Edits to a minibinder against a Rhodobacterales ADP-ribose pyrophosphatase

The target is ADP-ribose pyrophosphatase from Rhodobacterales.

Target sequence: MRESHGAAGAHRVASATEIVFRRSDMVRAGMTFNGAKLALFIGDRLLVIERDAYPDIPYPGHWDFPGGGREGAETPETCALRETEEEVGLLVQETDLVWRRSYARPNGVVWFFAAHLPAKRERDIRLGDEGQSWALVRPEWYIAHDLAVPHFADYLQAYLSHRGTIGA

Starting binder sequence: MSDLDNPDVIGGRLPEPIREAKTAMAALQVIINEHLDQLSEAEKEAHAAEIRRVYRILGPGRPKAEARLRALYRKLMGRDLP

The predicted pose of the binder on its target:
């Protein structure tokens, strides 16, 4: 049982993981989670959000993915999709999700998803309450950017590597 | 080739008044959370007026900004934002 695998890593930073509901037992760590993020592609471009610069939040002013903290008893999928609608105005369905991974962080478990929407959905992007700007970028732009959140850059890289082995 | 030459970046920003208001809210947060004990009553009133101004700009339709502004006002004045 490879309970903790799913971990890739920044390099290994988040790989204490745990992919959690596969035919293994262990992943009791997946019973709770702190938040969820969505690597959302609009056509060929990744949608990222410039975080607000408030002094009391992590990674102020960094480029981030849609997503945020758990509210109530929602599932990680519901969390990611709710936050995506709130932050960038896009409705994404659970059936659009093509990648699901959990990652253990010092503060708790974070779920990371990926989804792809048609390029025409760019015109539906509407920045919401949180965030200063949005951008559609090449994934490699994000991975190389000094203001990318480093562990999310690693999680994105893991997805891109997986997709390269499947989508070829 | 370089990021600066990247024609692939498409983006959108909040309108300037909203961006300015978010900057003001961040500054208010520093003042209130870190320096409250150093504020005179006149300074508290000036910051309360600034919170009310920012609230009118960020206002309804932005629940998380509204909640943050209400919390700051309560901390500053000891009563709810009207």

All structures and binding outcomes here are computed predictions, and none has been measured experimentally.

Trial 1 applies L4I+G11A to the starting binder, and the modelled interface deteriorates. Ile4 reaches target Trp63, where Leu4 has no stable contact, while Ala11, like glycine, only grazes target Trp134 and Ala135. Farther away, binder Ala65 loses its backbone hydrogen bond to target Asp129. The starting design remains the current lead.

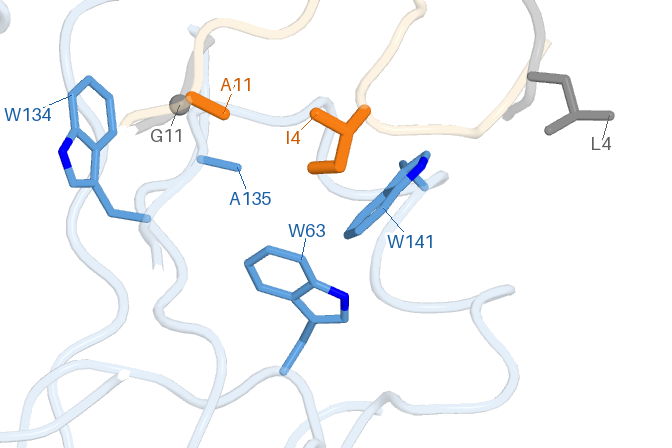
L4I+G11A near target Trp63, Trp134, Ala135 and Trp141, with the old binder overlaid on the new pose; old side chains are gray, new ones orange and target residues blue. Here and below, any dashes link polar atoms that lie close in one sampled model; a bond that most other predictions lack is treated as absent in the text.

With D8E+M25I in trial 2, predicted affinity increases. Glu8 gives up the backbone hydrogen bond from Asp8 to target Arg45, and Ile25, in the first helix, rests against target Tyr54 as methionine does. Several other contacts disappear, so the contacts do not explain the gain. Both edits enter the current lead.

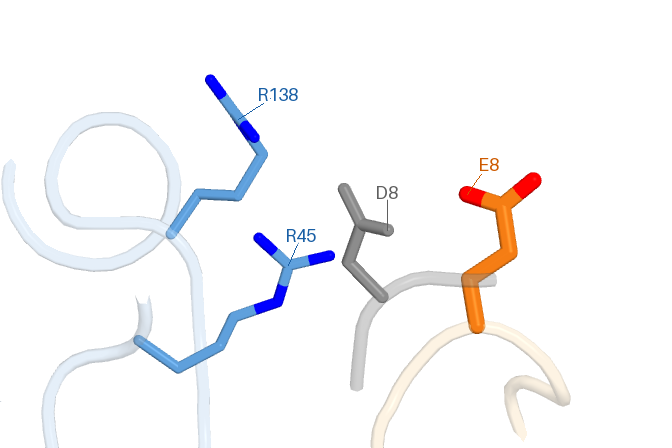
D8E with target Arg45 and Arg138.

Trial 3 makes L14S, and the modelled interface improves. Leu14, in a loop, touches target Leu127 and pairs with the backbone of target Gln132; Ser14 instead touches target Ser133 and hydrogen-bonds to the Trp134 backbone. Binder Gly11 replaces Ile10 in pairing with target Leu136. A small polar side chain may let this segment settle more easily along the target strand. The edit is kept.

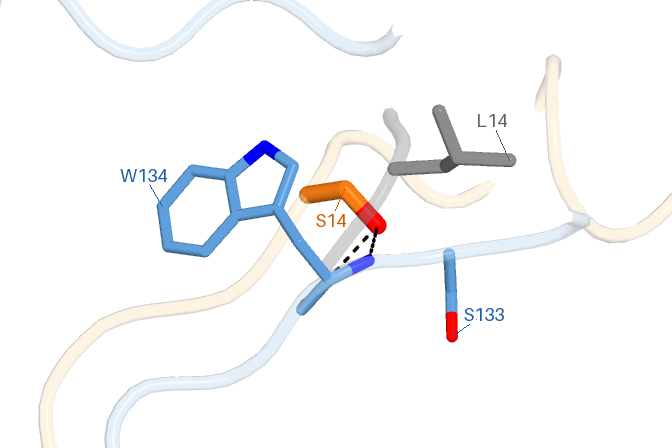
L14S with target Ser133 and Trp134, the old binder overlaid on the new pose.

Q29V+R62Y, in trial 4, makes the binder more likely to bind, by the model. Val29 trades glutamine's hydrogen bond to target Asp56 for packing against target Pro55 and Asp56. Tyr62 still lies against target Asp129 but lacks arginine's bonds to the target backbone at Leu127 and Gly128. The pose shifts, and binder Gly12 and Ser14 now pair with target Trp134 and Gln132. Neither edit can be credited alone, and both join the current lead.

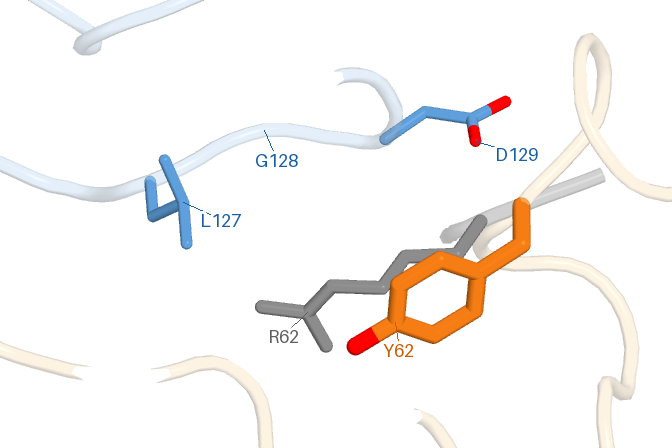
R62Y with target Leu127, Gly128 and Asp129.

Trial 5 introduces I25L+A26M, and predicted affinity decreases sharply. Both positions still touch target Tyr54, and Met26 also reaches target Ala53. However, binder Lys22 loses contact with that tyrosine and binder Lys64 loses its salt bridge to target Glu86. The altered helix face may displace these lysines. The pair is discarded.

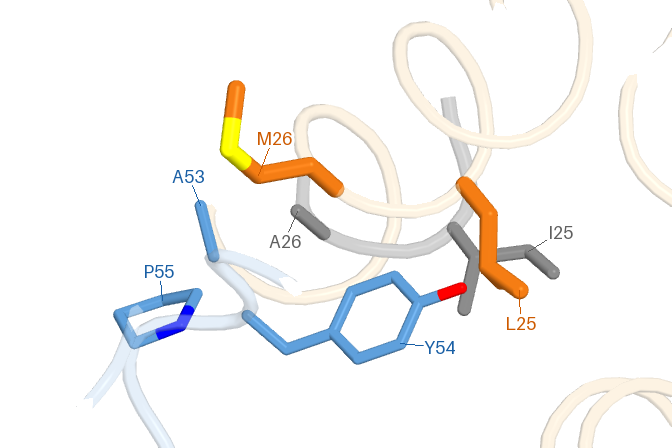
I25L+A26M with target Ala53, Tyr54 and Pro55.

A65F in trial 6 leaves the binder less likely to bind, by the model. Phe65, in the third helix, keeps alanine's backbone bond to target Asp129 and adds contact with target Tyr54, while binder Ser14 loses its bond to target Gly131. The ring may be too bulky here, and alanine stays.

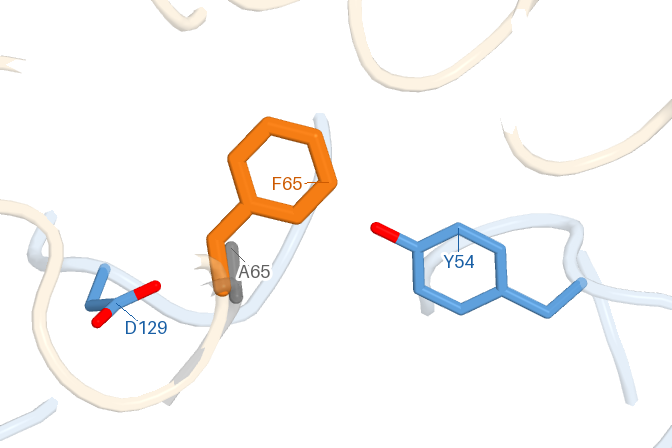
A65F with target Tyr54 and Asp129.

Under I25Y+P63L in trial 7, the modelled interface deteriorates greatly. Tyr25 retains contact with target Tyr54 and adds a hydrogen bond to target Asp56, but Leu63 scarcely reaches target Asp129, on which the proline rests. Neighbouring Lys64 loses its hold on target Glu86 and Asp129, suggesting a disturbed start to the third helix. Neither edit is kept.

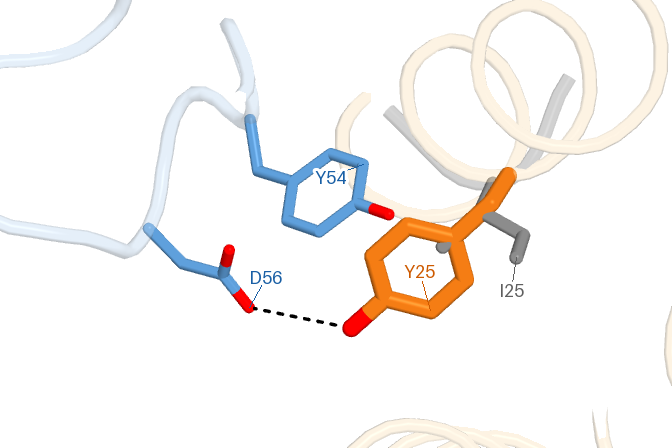
I25Y with target Tyr54 and Asp56.

Trial 8 combines G11A+R19L, and predicted affinity is essentially unchanged. Ala11 now sits against target Ala135, and Leu19 reaches target Gln132, whereas arginine has no lasting contact. These additions bring no evident net benefit, and the current lead stands.

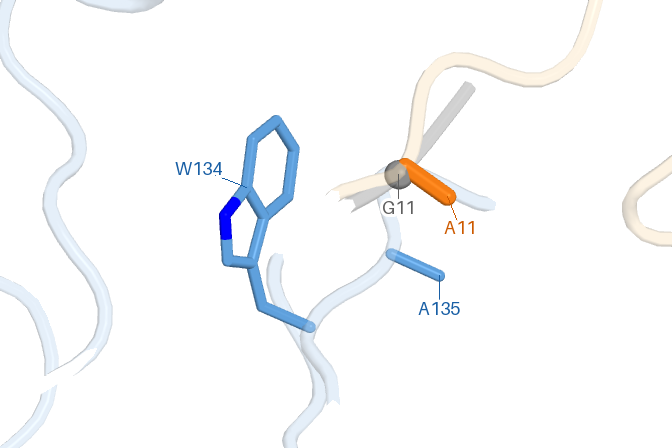
G11A with target Trp134 and Ala135.

With A26D+A65R in trial 9, the binder is far less likely to bind, by the model. Arg65 adds salt bridges to target Asp52 and Asp129 and several hydrogen bonds, but binder Lys22 stops packing against Asp52, and binder Ser14 loses its bonds to target Gly131 and Gln132. Asp26 still touches target Tyr54, bringing negative charge to an acidic loop. Repulsion, crowding or both may be responsible, and the pair is dropped.

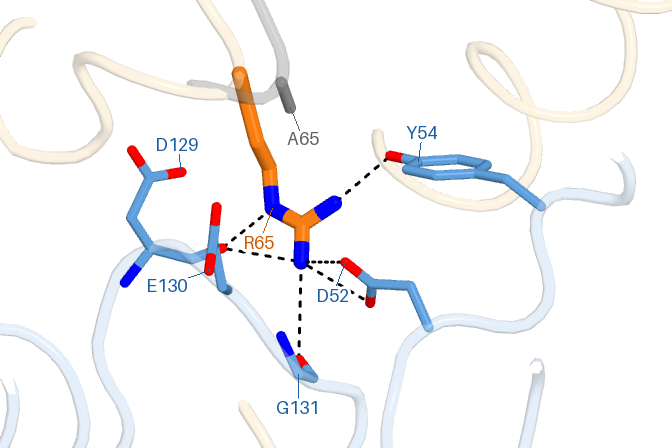
A65R with target Asp52, Tyr54, Asp129, Glu130 and Gly131.

Trial 10 makes Y62K+R68E, and predicted affinity decreases steeply. Lys62 touches target Asp129 as tyrosine does. Arg68 lies on target Tyr54 and forms a salt bridge with target Asp56, whereas Glu68 does neither and faces that aspartate with a like charge, a plausible cause of the decline. The bridge from binder Lys64 to target Glu86 also breaks. The edits are set aside.

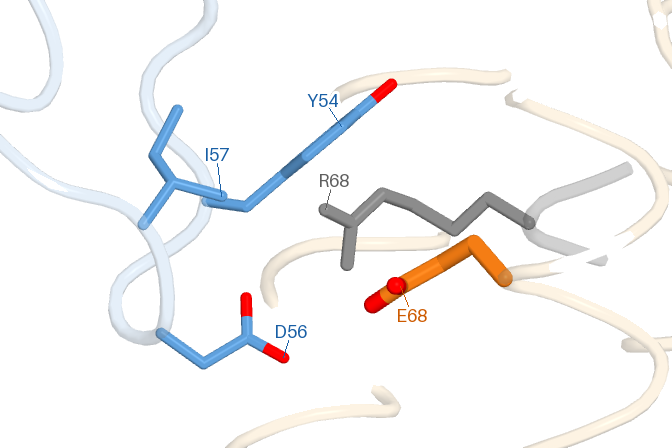
R68E with target Tyr54, Asp56 and Ile57.

When trial 11 makes R68L alone, the modelled interface deteriorates. Leucine preserves the contact with target Tyr54 but cannot bridge to target Asp56. This suggests that the positive charge itself contributes, and arginine is retained.

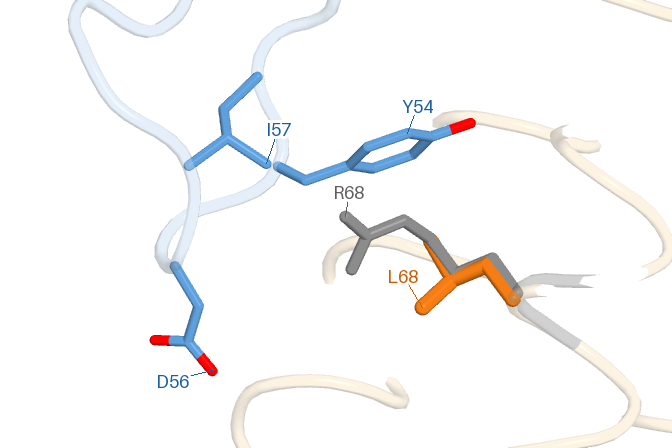
R68L with target Tyr54, Asp56 and Ile57.

L4F+K22R in trial 12 brings a large decrease in predicted affinity. Phe4 loses leucine's contact with target Ser133. Arg22 reproduces lysine's salt bridge to target Asp52 and its bonds to the target backbone at Asp129 and Gly131, but no longer packs against Asp52, and binder Ser14 releases Gly131. The broader guanidinium group may fit poorly, although Phe4 could share the blame. Neither is adopted.

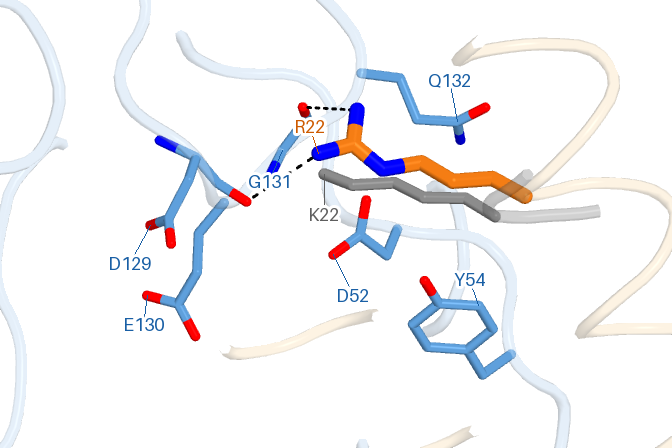
K22R with target Asp52, Tyr54 and Asp129 through Gln132.

Trial 13 pairs L4I+I25L, and the modelled interface deteriorates severely. Position 4 moves from target Ser133 to Trp141, and Leu25 stays on target Tyr54. Binder Pro63 loses contact with target Asp129, and binder Lys64 loses its bonds to Asp129 and Glu86. The resemblance to trial 5 casts suspicion on Leu25, though it is never tested alone. The current lead is unchanged.

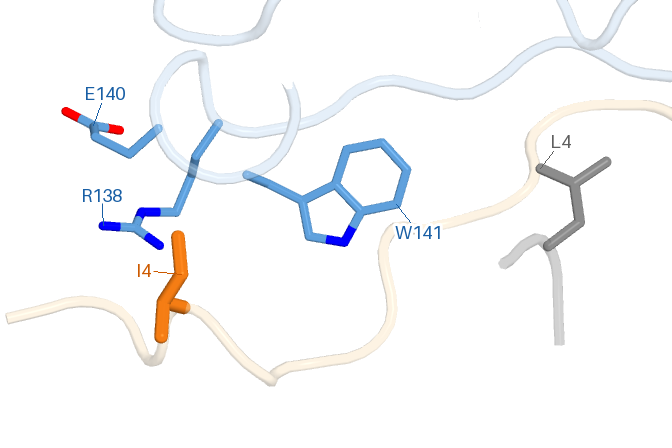
L4I with target Arg138, Glu140 and Trp141, the old binder overlaid on the new pose.

After I10V+G61S in trial 14, the binder is about as likely to bind as before, by the model. Val10 matches isoleucine's packing on target Trp134 and Leu136 and its backbone pairing with Leu136. Ser61, like glycine, only brushes target Asp129. The edits appear tolerated but are not carried forward.

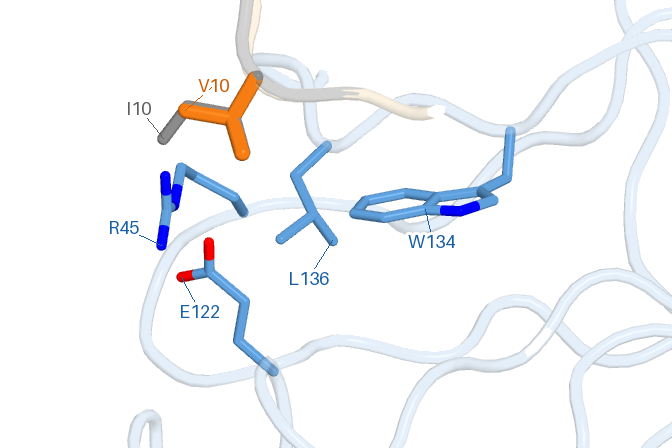
I10V with target Arg45, Glu122, Trp134 and Leu136.

Trial 15 makes K22E, and predicted affinity decreases drastically. The model cannot place this binder reliably. Lys22 links target Asp52 to the backbone carbonyls of target Asp129 and Gly131, all of which would be expected to repel a carboxylate. Lysine stays.

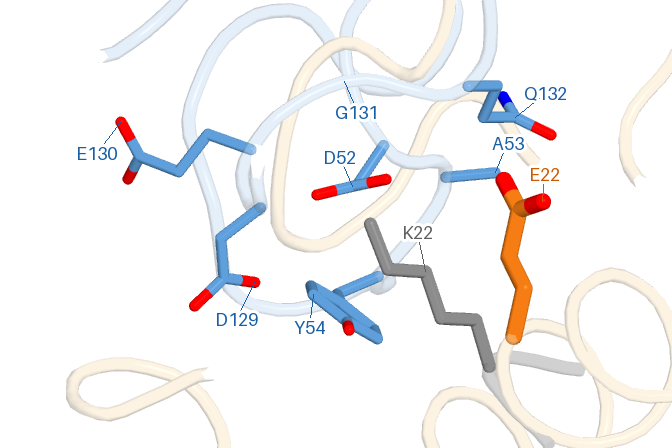
K22E overlaid on the earlier design's pose, with target Asp52 through Tyr54 and Asp129 through Gln132.

With K22M in trial 16, the binder is much less likely to bind, by the model, and its placement is again uncertain. Methionine resembles lysine's hydrocarbon stem but offers neither its salt bridge nor its hydrogen bonds. The site therefore seems to need the charged tip, and the edit is rejected.

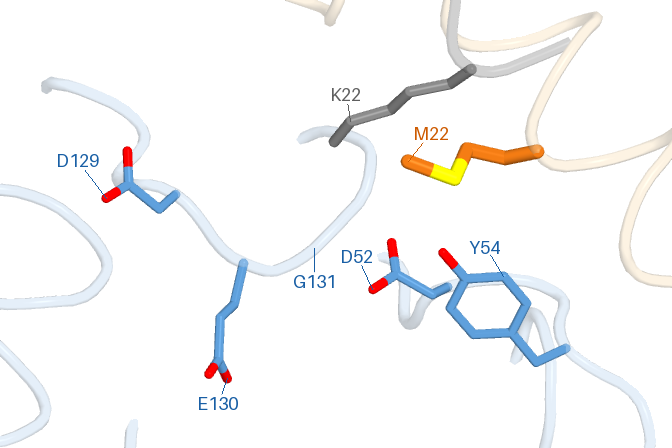
K22M with target Asp52, Tyr54, Asp129, Glu130 and Gly131.

The best design is the one from trial 4, carrying D8E+L14S+M25I+Q29V+R62Y. Its interface is confidently modelled, and its predicted affinity is far above that of the starting binder.

Final binder sequence: MSDLDNPEVIGGRSPEPIREAKTAIAALVVIINEHLDQLSEAEKEAHAAEIRRVYRILGPGYPKAEARLRALYRKLMGRDLP

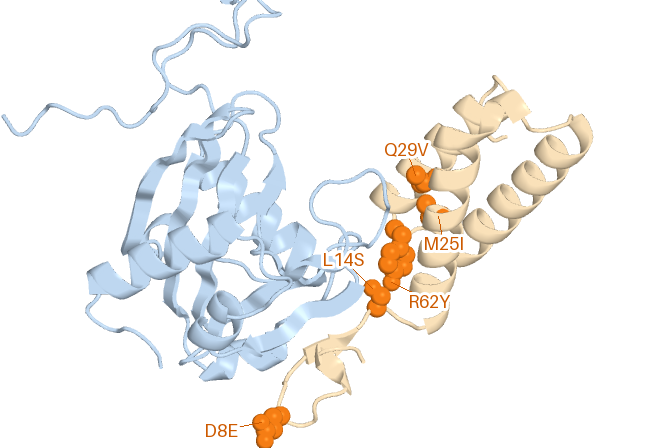
The final complex, with the target pale blue, the binder pale orange and side chains that differ from the start as orange spheres.

The predictions favor positive charges placed precisely against this target's acidic surface. Binder Lys22 has the clearest support, joining target Asp52 to the backbone at Asp129 and Gly131, and binder Arg68 serves target Asp56. Binder Lys64, never itself edited, bridges to target Glu86 and Glu130, and several of the poorest variants lose its Glu86 bridge.

Around target Tyr54 and Pro55, the model favors compact nonpolar residues, namely binder Ile25, Ala26, Val29 and Val30, while binder Tyr62, Pro63 and Ala65 meet target Asp129. Along the target strand from Gln132 to Leu136, it favors backbone pairing through binder positions 10, 12 and 14, with isoleucine or valine at 10 and serine at 14. The changes to avoid are removing or reversing the charge at 22 or 68 and adding bulk at 65. Arginine at 22, leucine or tyrosine at 25 and larger residues at 26 also look unfavorable, though each is seen only alongside another edit.